The target is a 2Fe-2S ferredoxin-type domain-containing protein from Aliivibrio, possibly a single domain of it.

Target sequence: MANLEIDMEKNQFLHEIETKESSNIPYGCRKGVCGQCVVELNDHHNVLKPKTEDEKIILSVIGRNKENHRLACTCESIKSGKIFIDLI

The binder is an antibody Fv with the starting sequence: VH: DVQLQESGPSLVKPSQTLSLTCSVTGDSGFPDLISWIRKFPGNRLEYMGYVFSNGFLNYNPSLKSRISITRDTSKNQYYLDLNSVTTEDTATYYCANLADFYWGQGTLVTVSA VL: DIVLTQSPATLSVTPGNSVSLSCRASQSVDDYVHWYQQKSHESPRLLIKFADTLHSGIPSRFSGSGSGTDFTLSINSVETEDFGMYFCQQSDQFPYTFGGGTKLEIK

This is the structural model for those sequences.
Amino acid sequence: MANLEIDMEKNQFLHEIETKESSNIPYGCRKGVCGQCVVELNDHHNVLKPKTEDEKIILSVIGRNKENHRLACTCESIKSGKIFIDLI
Amino acid sequence: DVQLQESGPSLVKPSQTLSLTCSVTGDSGFPDLISWIRKFPGNRLEYMGYVFSNGFLNYNPSLKSRISITRDTSKNQYYLDLNSVTTEDTATYYCANLADFYWGQGTLVTVSA
Amino acid sequence: DIVLTQSPATLSVTPGNSVSLSCRASQSVDDYVHWYQQKSHESPRLLIKFADTLHSGIPSRFSGSGSGTDFTLSINSVETEDFGMYFCQQSDQFPYTFGGGTKLEIK
């Protein structure tokens, strides 16, 4: 497992960030439908929009629906800030 | 618009395999999460299992040794097989896409000698 | 398995009055609870998803609330077309489960 720190700008999708750190995120379909991009994400400062209904469905189906589980490819910020990602 | 239609025999004998087909037409734009649910006499609903379009599959443990859910992606059809049925398996069987909450009309299957 | 207990089993109401239906989970299911209506000879119809989100096309007299273990479906000013069975369903942990239902009937 690796800990990643990602700086986000306002109104930005996580999958749009192309840094060395973000290159470790295991994207697959990038449409939020395959579950490959699931990560444990700590968003202490409420940088991200909450989980969408579609995201919740996929997380439940893959058995990864803990509070801090997110599909990285669906994450979009509502403000600038730092988020912390643990790869599964 | 998405439509689901169950088909198969309405009468099955004990110890046989109950086999049903779910035909899906239309496209919701979201991957299918095709579930089989049954409603027993007396309004009890049981979630039997699902297959997700990406290959994830799950069966209710109460049915694990008897149930199989498969699909034919070229025909957009999904199949339920329930082995070794008894009269306790008499129910209305539904297929549903529970990613977008669409249900088929249901089909009553009676298990009787 | 997570058990969903619905109460009351039957609820008699005069059209125009408001009602609340209860669904309690045996352990936390967060907000992964959905409410369905099923009329005689019809398939279940989704009303509320994820505890409190009204499904498209459902009248605004329906609403949902709750999180964790205690969930409520409310119907303001019941209409004659609202009579039938109501089920809650959890999708937090497999096997997904349904409540036993509440029958809403005319008083």

The site spans helical residues E53, K56, I57, I58, S60, V61 and I62 and loop residues V33, C34, G35, G63 and N65. Numbering is sequential along each chain, and only antibody residues are labelled heavy or light. All structures and binding outcomes here are computed, not measured.

Round 1 tests heavy F30I + light F50H + light S91T. Heavy F30 contacts D54 and I58, light F50 contacts E53 and K56, and the light S91 backbone hydrogen-bonds to S60. The combination seems strongly unfavorable to predicted binding. No reliable pose emerges, leaving the cause unclear.

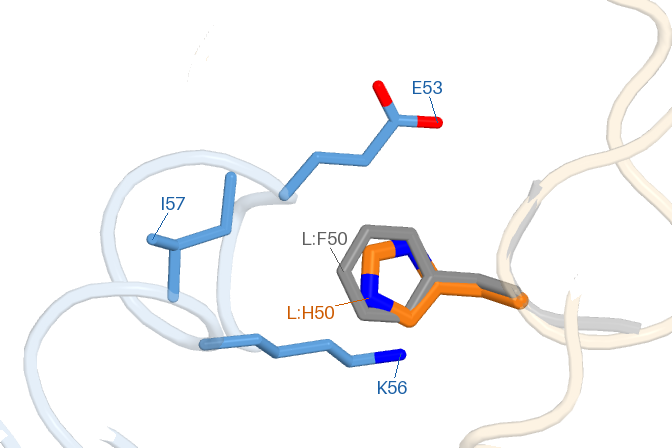
Light F50H overlaid on the earlier pose near E53, K56 and I57, with the old side chain gray, the new one orange and target residues blue. Here and below, any dashes link polar atoms that lie close in one sampled model; a bond that most other predictions lack is treated as absent in the text.

Round 2 introduces heavy P31L + heavy L33F + light Y96H, where the old residues touch V33, touch V61 and hydrogen-bond to S60, respectively. The prediction is a gain in affinity, and this becomes the parent sequence. In a shifted pose, heavy L31 loses steady contact, heavy F33 meets V61, and light H96 hydrogen-bonds to the S60 and V61 backbone while touching I62. Heavy F52 gains V33 and C34. The compact, polar histidine may suit this exposed backbone, although no edit is isolated.

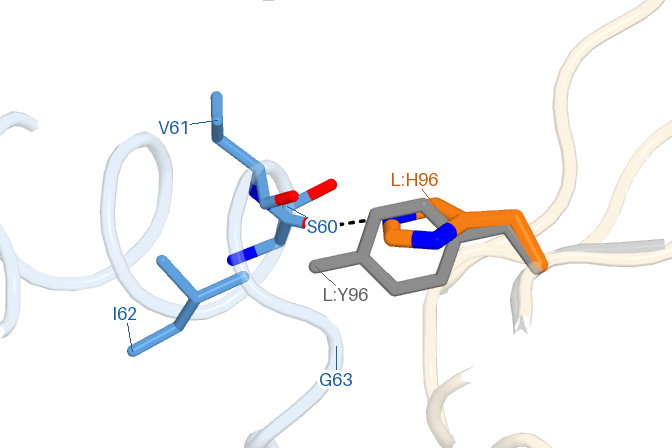
Light Y96H near S60, V61, I62 and G63, with the old binder overlaid on the new pose.

Round 3 makes heavy F30N + heavy Y50D + light D92N. Heavy F30 grazes V33, heavy Y50 contacts I62, and light D92 hydrogen-bonds to N65 and pairs with K66. Versus the parent sequence, the variant is predicted to bind far worse. Its pose is unresolved, but placing a charge beside hydrophobic I62 and neutralizing the partner of K66 are plausible costs.

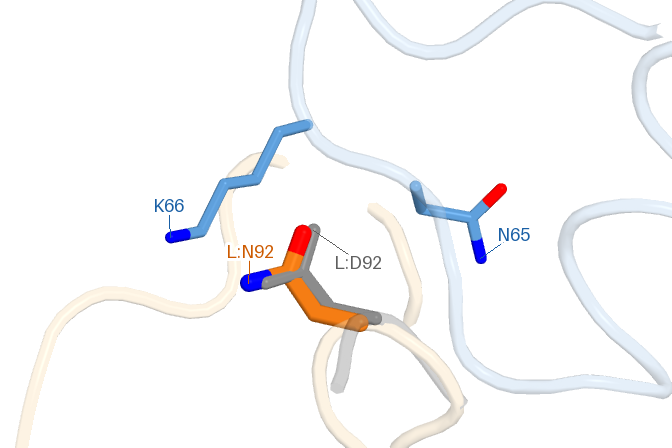
Light D92N beside N65 and K66.

Round 4 combines heavy F30I + light Y32P + light S91A. Heavy F30 grazes V33, light Y32 contacts K56, S60 and N65, and light S91 hydrogen-bonds to S60. For modelled binding, the set is inconsequential and is not kept. Heavy I30 makes no steady contact, light P32 retains S60 and N65, and light A91 touches S60. The original hydrogen bonds here appear dispensable, as does the lost salt bridge from light D31 to K56.

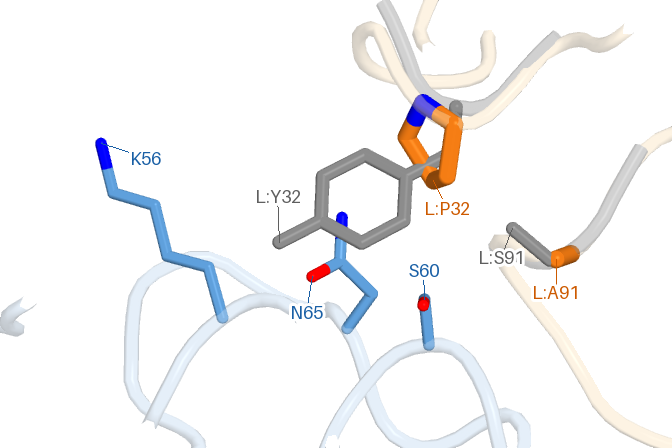
Light Y32P + light S91A near K56, S60 and N65.

Round 5 applies heavy Y50K + heavy F52Y + heavy N54K. Heavy Y50 contacts I62, heavy F52 covers V33, C34, V61 and I62, and heavy N54 skims C29, C34 and Q36. These edits are a major setback for predicted binding. No dependable pose results, possibly because charged and polar groups suit this greasy patch poorly.

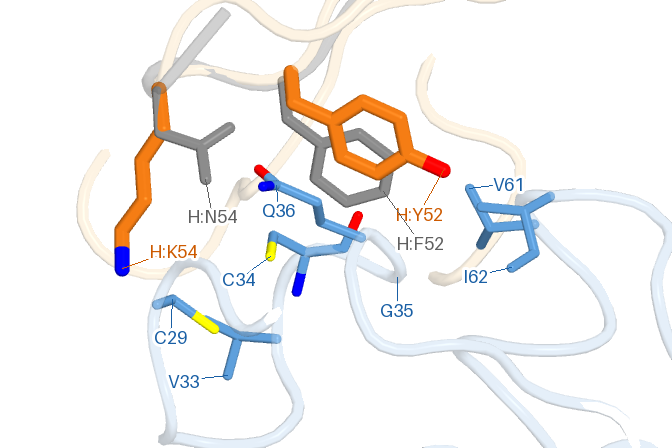
Heavy F52Y + heavy N54K overlaid on the earlier pose near V33, C34, Q36, V61 and I62.

Round 6 evaluates heavy F33N + heavy F52I + light D30G. Both phenylalanines contact V61, heavy F52 also reaches V33, C34 and I62, and light D30 hydrogen-bonds to N65. The edits badly hurt computed binding. The pose is uncertain, and removing both rings probably weakens the hydrophobic packing.

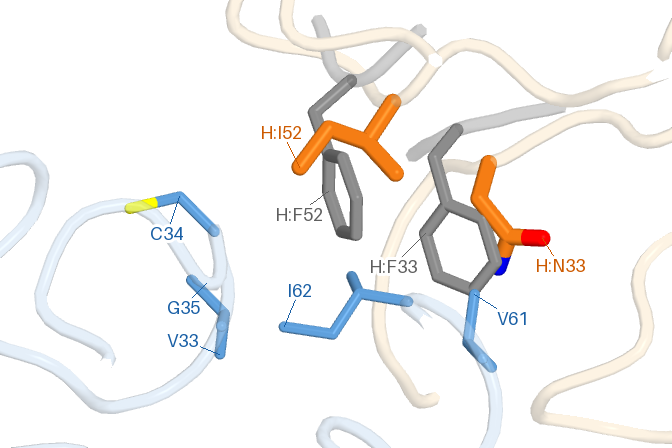
Heavy F52I + heavy F33N near V33, C34, V61 and I62.

Round 7 tests heavy F33Y + heavy Y50G + light S91D, at positions touching V61, I62 and S60, respectively. The set appears highly unfavorable to modelled binding. With no credible pose, lost packing on I62 and a charge crowded against S60 are only candidate explanations.

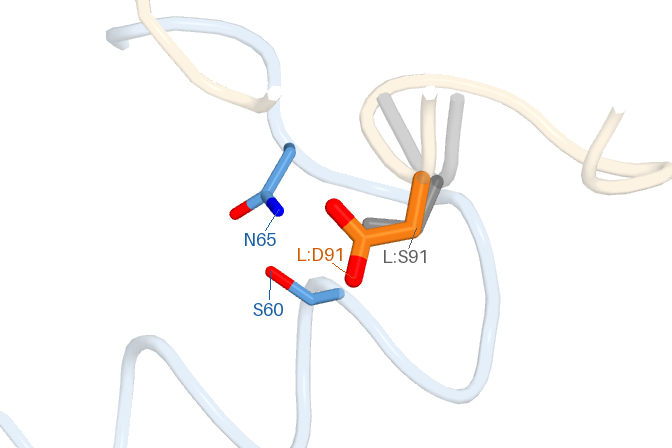
Light S91D beside S60 and N65.

Round 8 makes light D30T + light Y32V + light F50S. Light D30 hydrogen-bonds to N65, and both rings rest on K56 and S60, with light Y32 also bonding to N65. The prediction is no real difference, so the parent sequence stays. Light T30 keeps its bond, light V32 only grazes the target, and light S50 disengages. New packing by heavy F30 on D54, I57 and I58 may compensate.

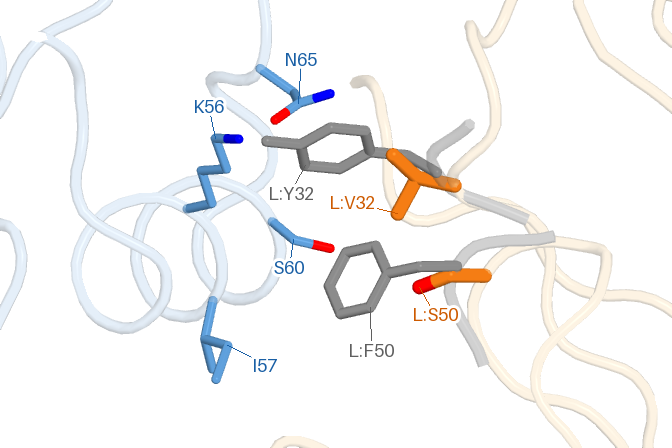
Light Y32V + light F50S near K56, I57, S60 and N65.

Round 9 introduces heavy L98T + light S91R + light D92N. Heavy L98 skims V61, light S91 bonds to S60, and light D92 engages N65 and K66. The variant is expected to bind far worse than the parent sequence. No pose is well defined. Arginine may be too large beside S60, and light D92N again removes an acid.

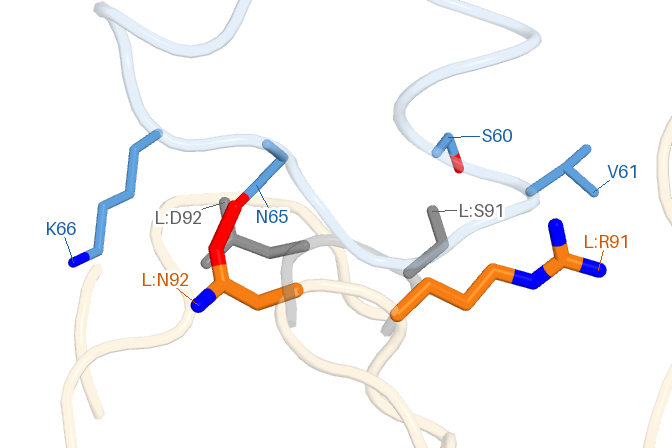
Light D92N + light S91R near S60, V61, N65 and K66.

Round 10 combines heavy N54G + light S91V + light F94L. Heavy N54 skims C29, C34 and Q36, light S91 bonds to S60, and light F94 touches G63 with a backbone hydrogen bond. For predicted binding, the set is beneficial and is carried forward. The heavy G54 and light V91 backbones bond to Q36 and S60, respectively, and light L94 keeps touching G63. The pose shifts, so that heavy F33 gains C34, I58 and I62 while heavy F52 gives up V33, V61 and I62. Better seating of heavy F33 may explain the gain.

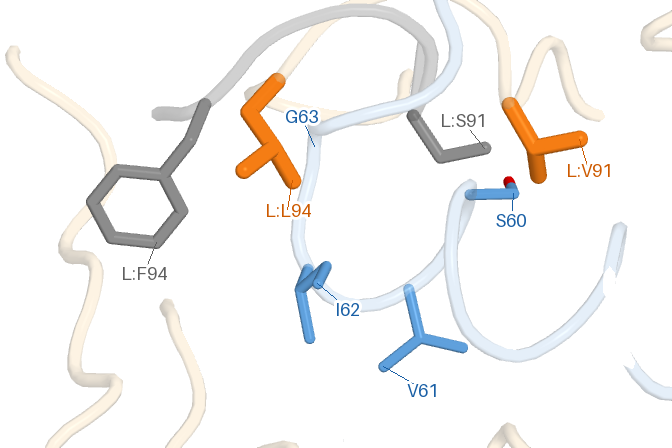
Light S91V + light F94L near S60, V61, I62 and G63.

Round 11 applies heavy F56R + light Y32H + light V91S. Heavy F56 lies against G35 and I62, light Y32 against K56, S60 and N65, and the light V91 backbone bonds to S60. The result is a severe setback for computed binding. No trustworthy pose forms, perhaps because all three side chains become more polar.

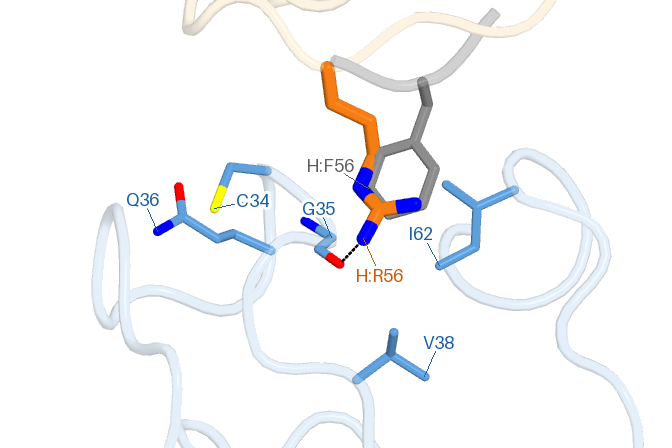
Heavy F56R near C34, G35, Q36 and I62.

Round 12 evaluates heavy F56R + heavy N58H + light D92N. Heavy F56 contacts G35 and I62, heavy N58 has no steady partner, and light D92 bonds to N65. The edits greatly hurt predicted binding. Heavy R56 bonds to the G35 backbone but approaches R64, suggesting charge repulsion. Heavy H58 stays unengaged, and light N92 keeps only its backbone bond to N65.

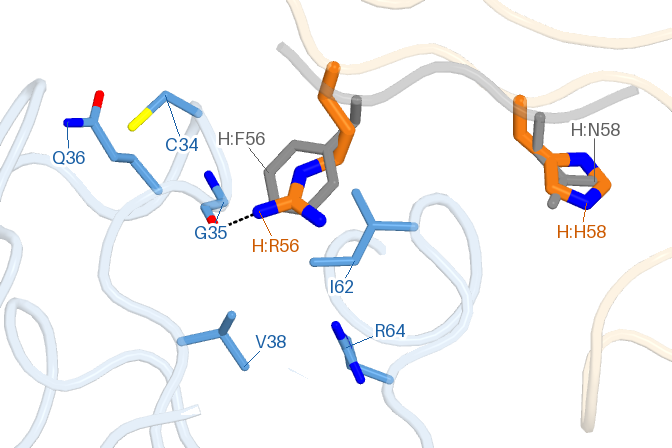
Heavy F56R + heavy N58H near G35, I62 and R64.

Round 13 tests heavy F56D + heavy A99T + light Y32F. Heavy F56 contacts G35 and I62, heavy A99 grazes I57, I58 and V61, and light Y32 contacts K56, S60 and N65. The set seems inconsequential for modelled binding and is not retained. Heavy D56 loses contact, heavy T99 packs where alanine only grazed, and light F32 keeps K56 and N65. Heavy 56 may therefore need to avoid positive charge more than it needs a ring.

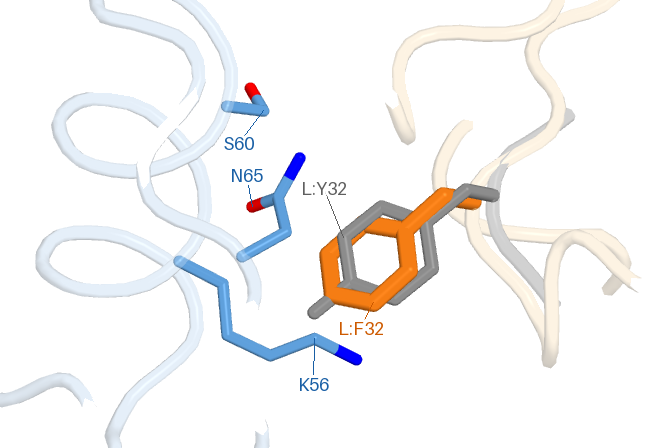
Light Y32F near K56, S60 and N65.

Round 14 makes heavy L31Y + heavy Y50L + light V91I, where the old residues now touch V33, touch I62 and bond to S60, respectively. A large loss in affinity is predicted. Heavy Y31 adds I58 and a bond to D54, heavy L50 moves to V61, and light I91 touches S60 and bonds to N65. Heavy G54 loses Q36 and heavy F56 loses G35, but the contacts do not clearly explain the drop.

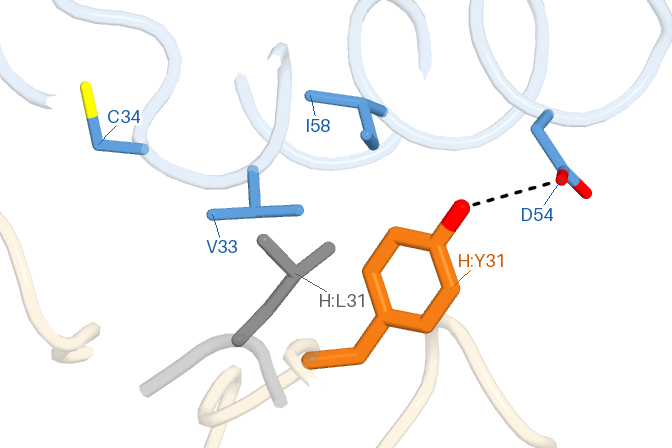
Heavy L31Y near V33, C34, D54 and I58.

Round 15 introduces heavy L31W + heavy F101L + light D31Y, replacing contacts with V33 and I57 and a salt bridge to K56, respectively. Versus the parent sequence, modelled binding is far worse. Heavy W31 reaches C29 and V33, but heavy L101 and light Y31 only graze their partners, and light Y32 loses K56 and S60. A looser hold on the helix is the likely cause.

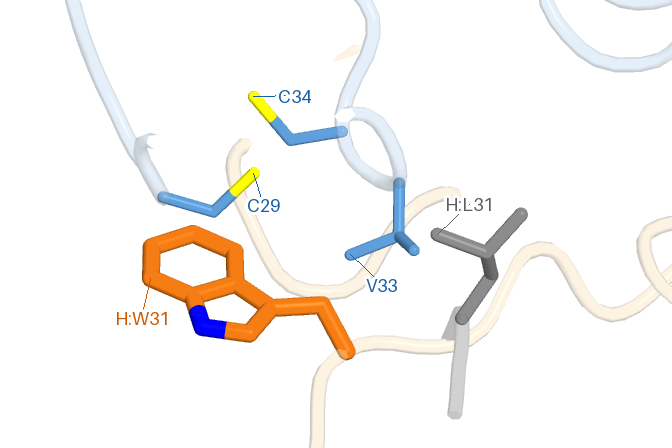
Heavy L31W near C29, V33 and C34, with the old binder overlaid on the new pose.

Round 16 combines heavy D32S + heavy S53Y + heavy D100K, at positions without steady target contact. For predicted binding, the set is beneficial and is adopted. The new residues also lack steady contact, and heavy G54 loses its bond to Q36. Contacts do not explain the gain, which could reflect loop shape or reduced negative charge.

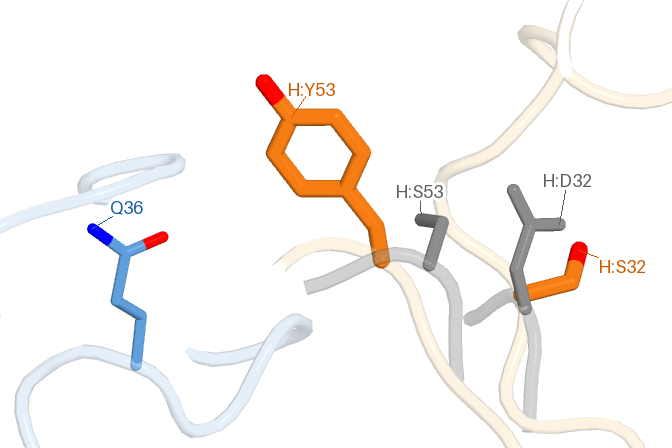
Heavy D32S + heavy S53Y with target Q36.

The best design carries the edits of rounds 2, 10 and 16. It is predicted to bind far better than the start, with moderate confidence in its interface.

Final sequence: VH: DVQLQESGPSLVKPSQTLSLTCSVTGDSGFLSFISWIRKFPGNRLEYMGYVFYGGFLNYNPSLKSRISITRDTSKNQYYLDLNSVTTEDTATYYCANLAKFYWGQGTLVTVSA VL: DIVLTQSPATLSVTPGNSVSLSCRASQSVDDYVHWYQQKSHESPRLLIKFADTLHSGIPSRFSGSGSGTDFTLSINSVETEDFGMYFCQQVDQLPHTFGGGTKLEIK

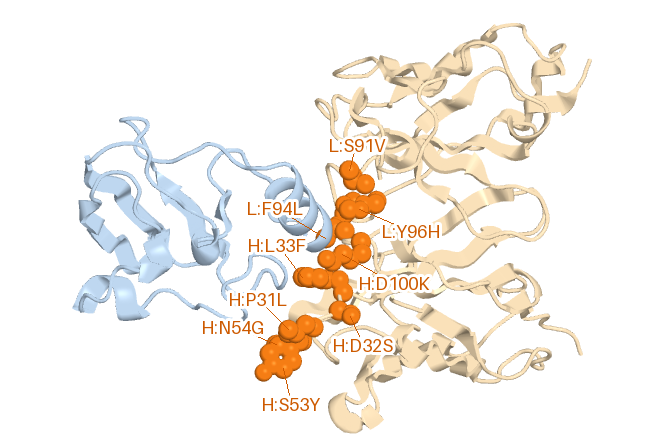
The final complex, with the target pale blue, the binder pale orange and side chains that differ from the start as orange spheres.

The predictions favor aromatic cover of the target's hydrophobic patch: heavy F33 on C34, I58, V61 and I62, heavy Y50 on I62, heavy F52 on C34, and heavy F101 on I57. Along the polar edge, they favor light H96 and a compact, uncharged light 91 at S60, light L94 at G63, and an acidic light D92 at N65. Light K49 and light D31 complement E53 and K56, although the latter salt bridge and the rings of light Y32 and light F50 can be lost without a net predicted cost.

Because edits always come in groups, the cautions are inferences. The predictions disfavor replacing heavy F33, Y50 or F52, neutralizing light D92, charging light 91, placing large aromatics at heavy 31, and putting positive charge at heavy 56 near target R64.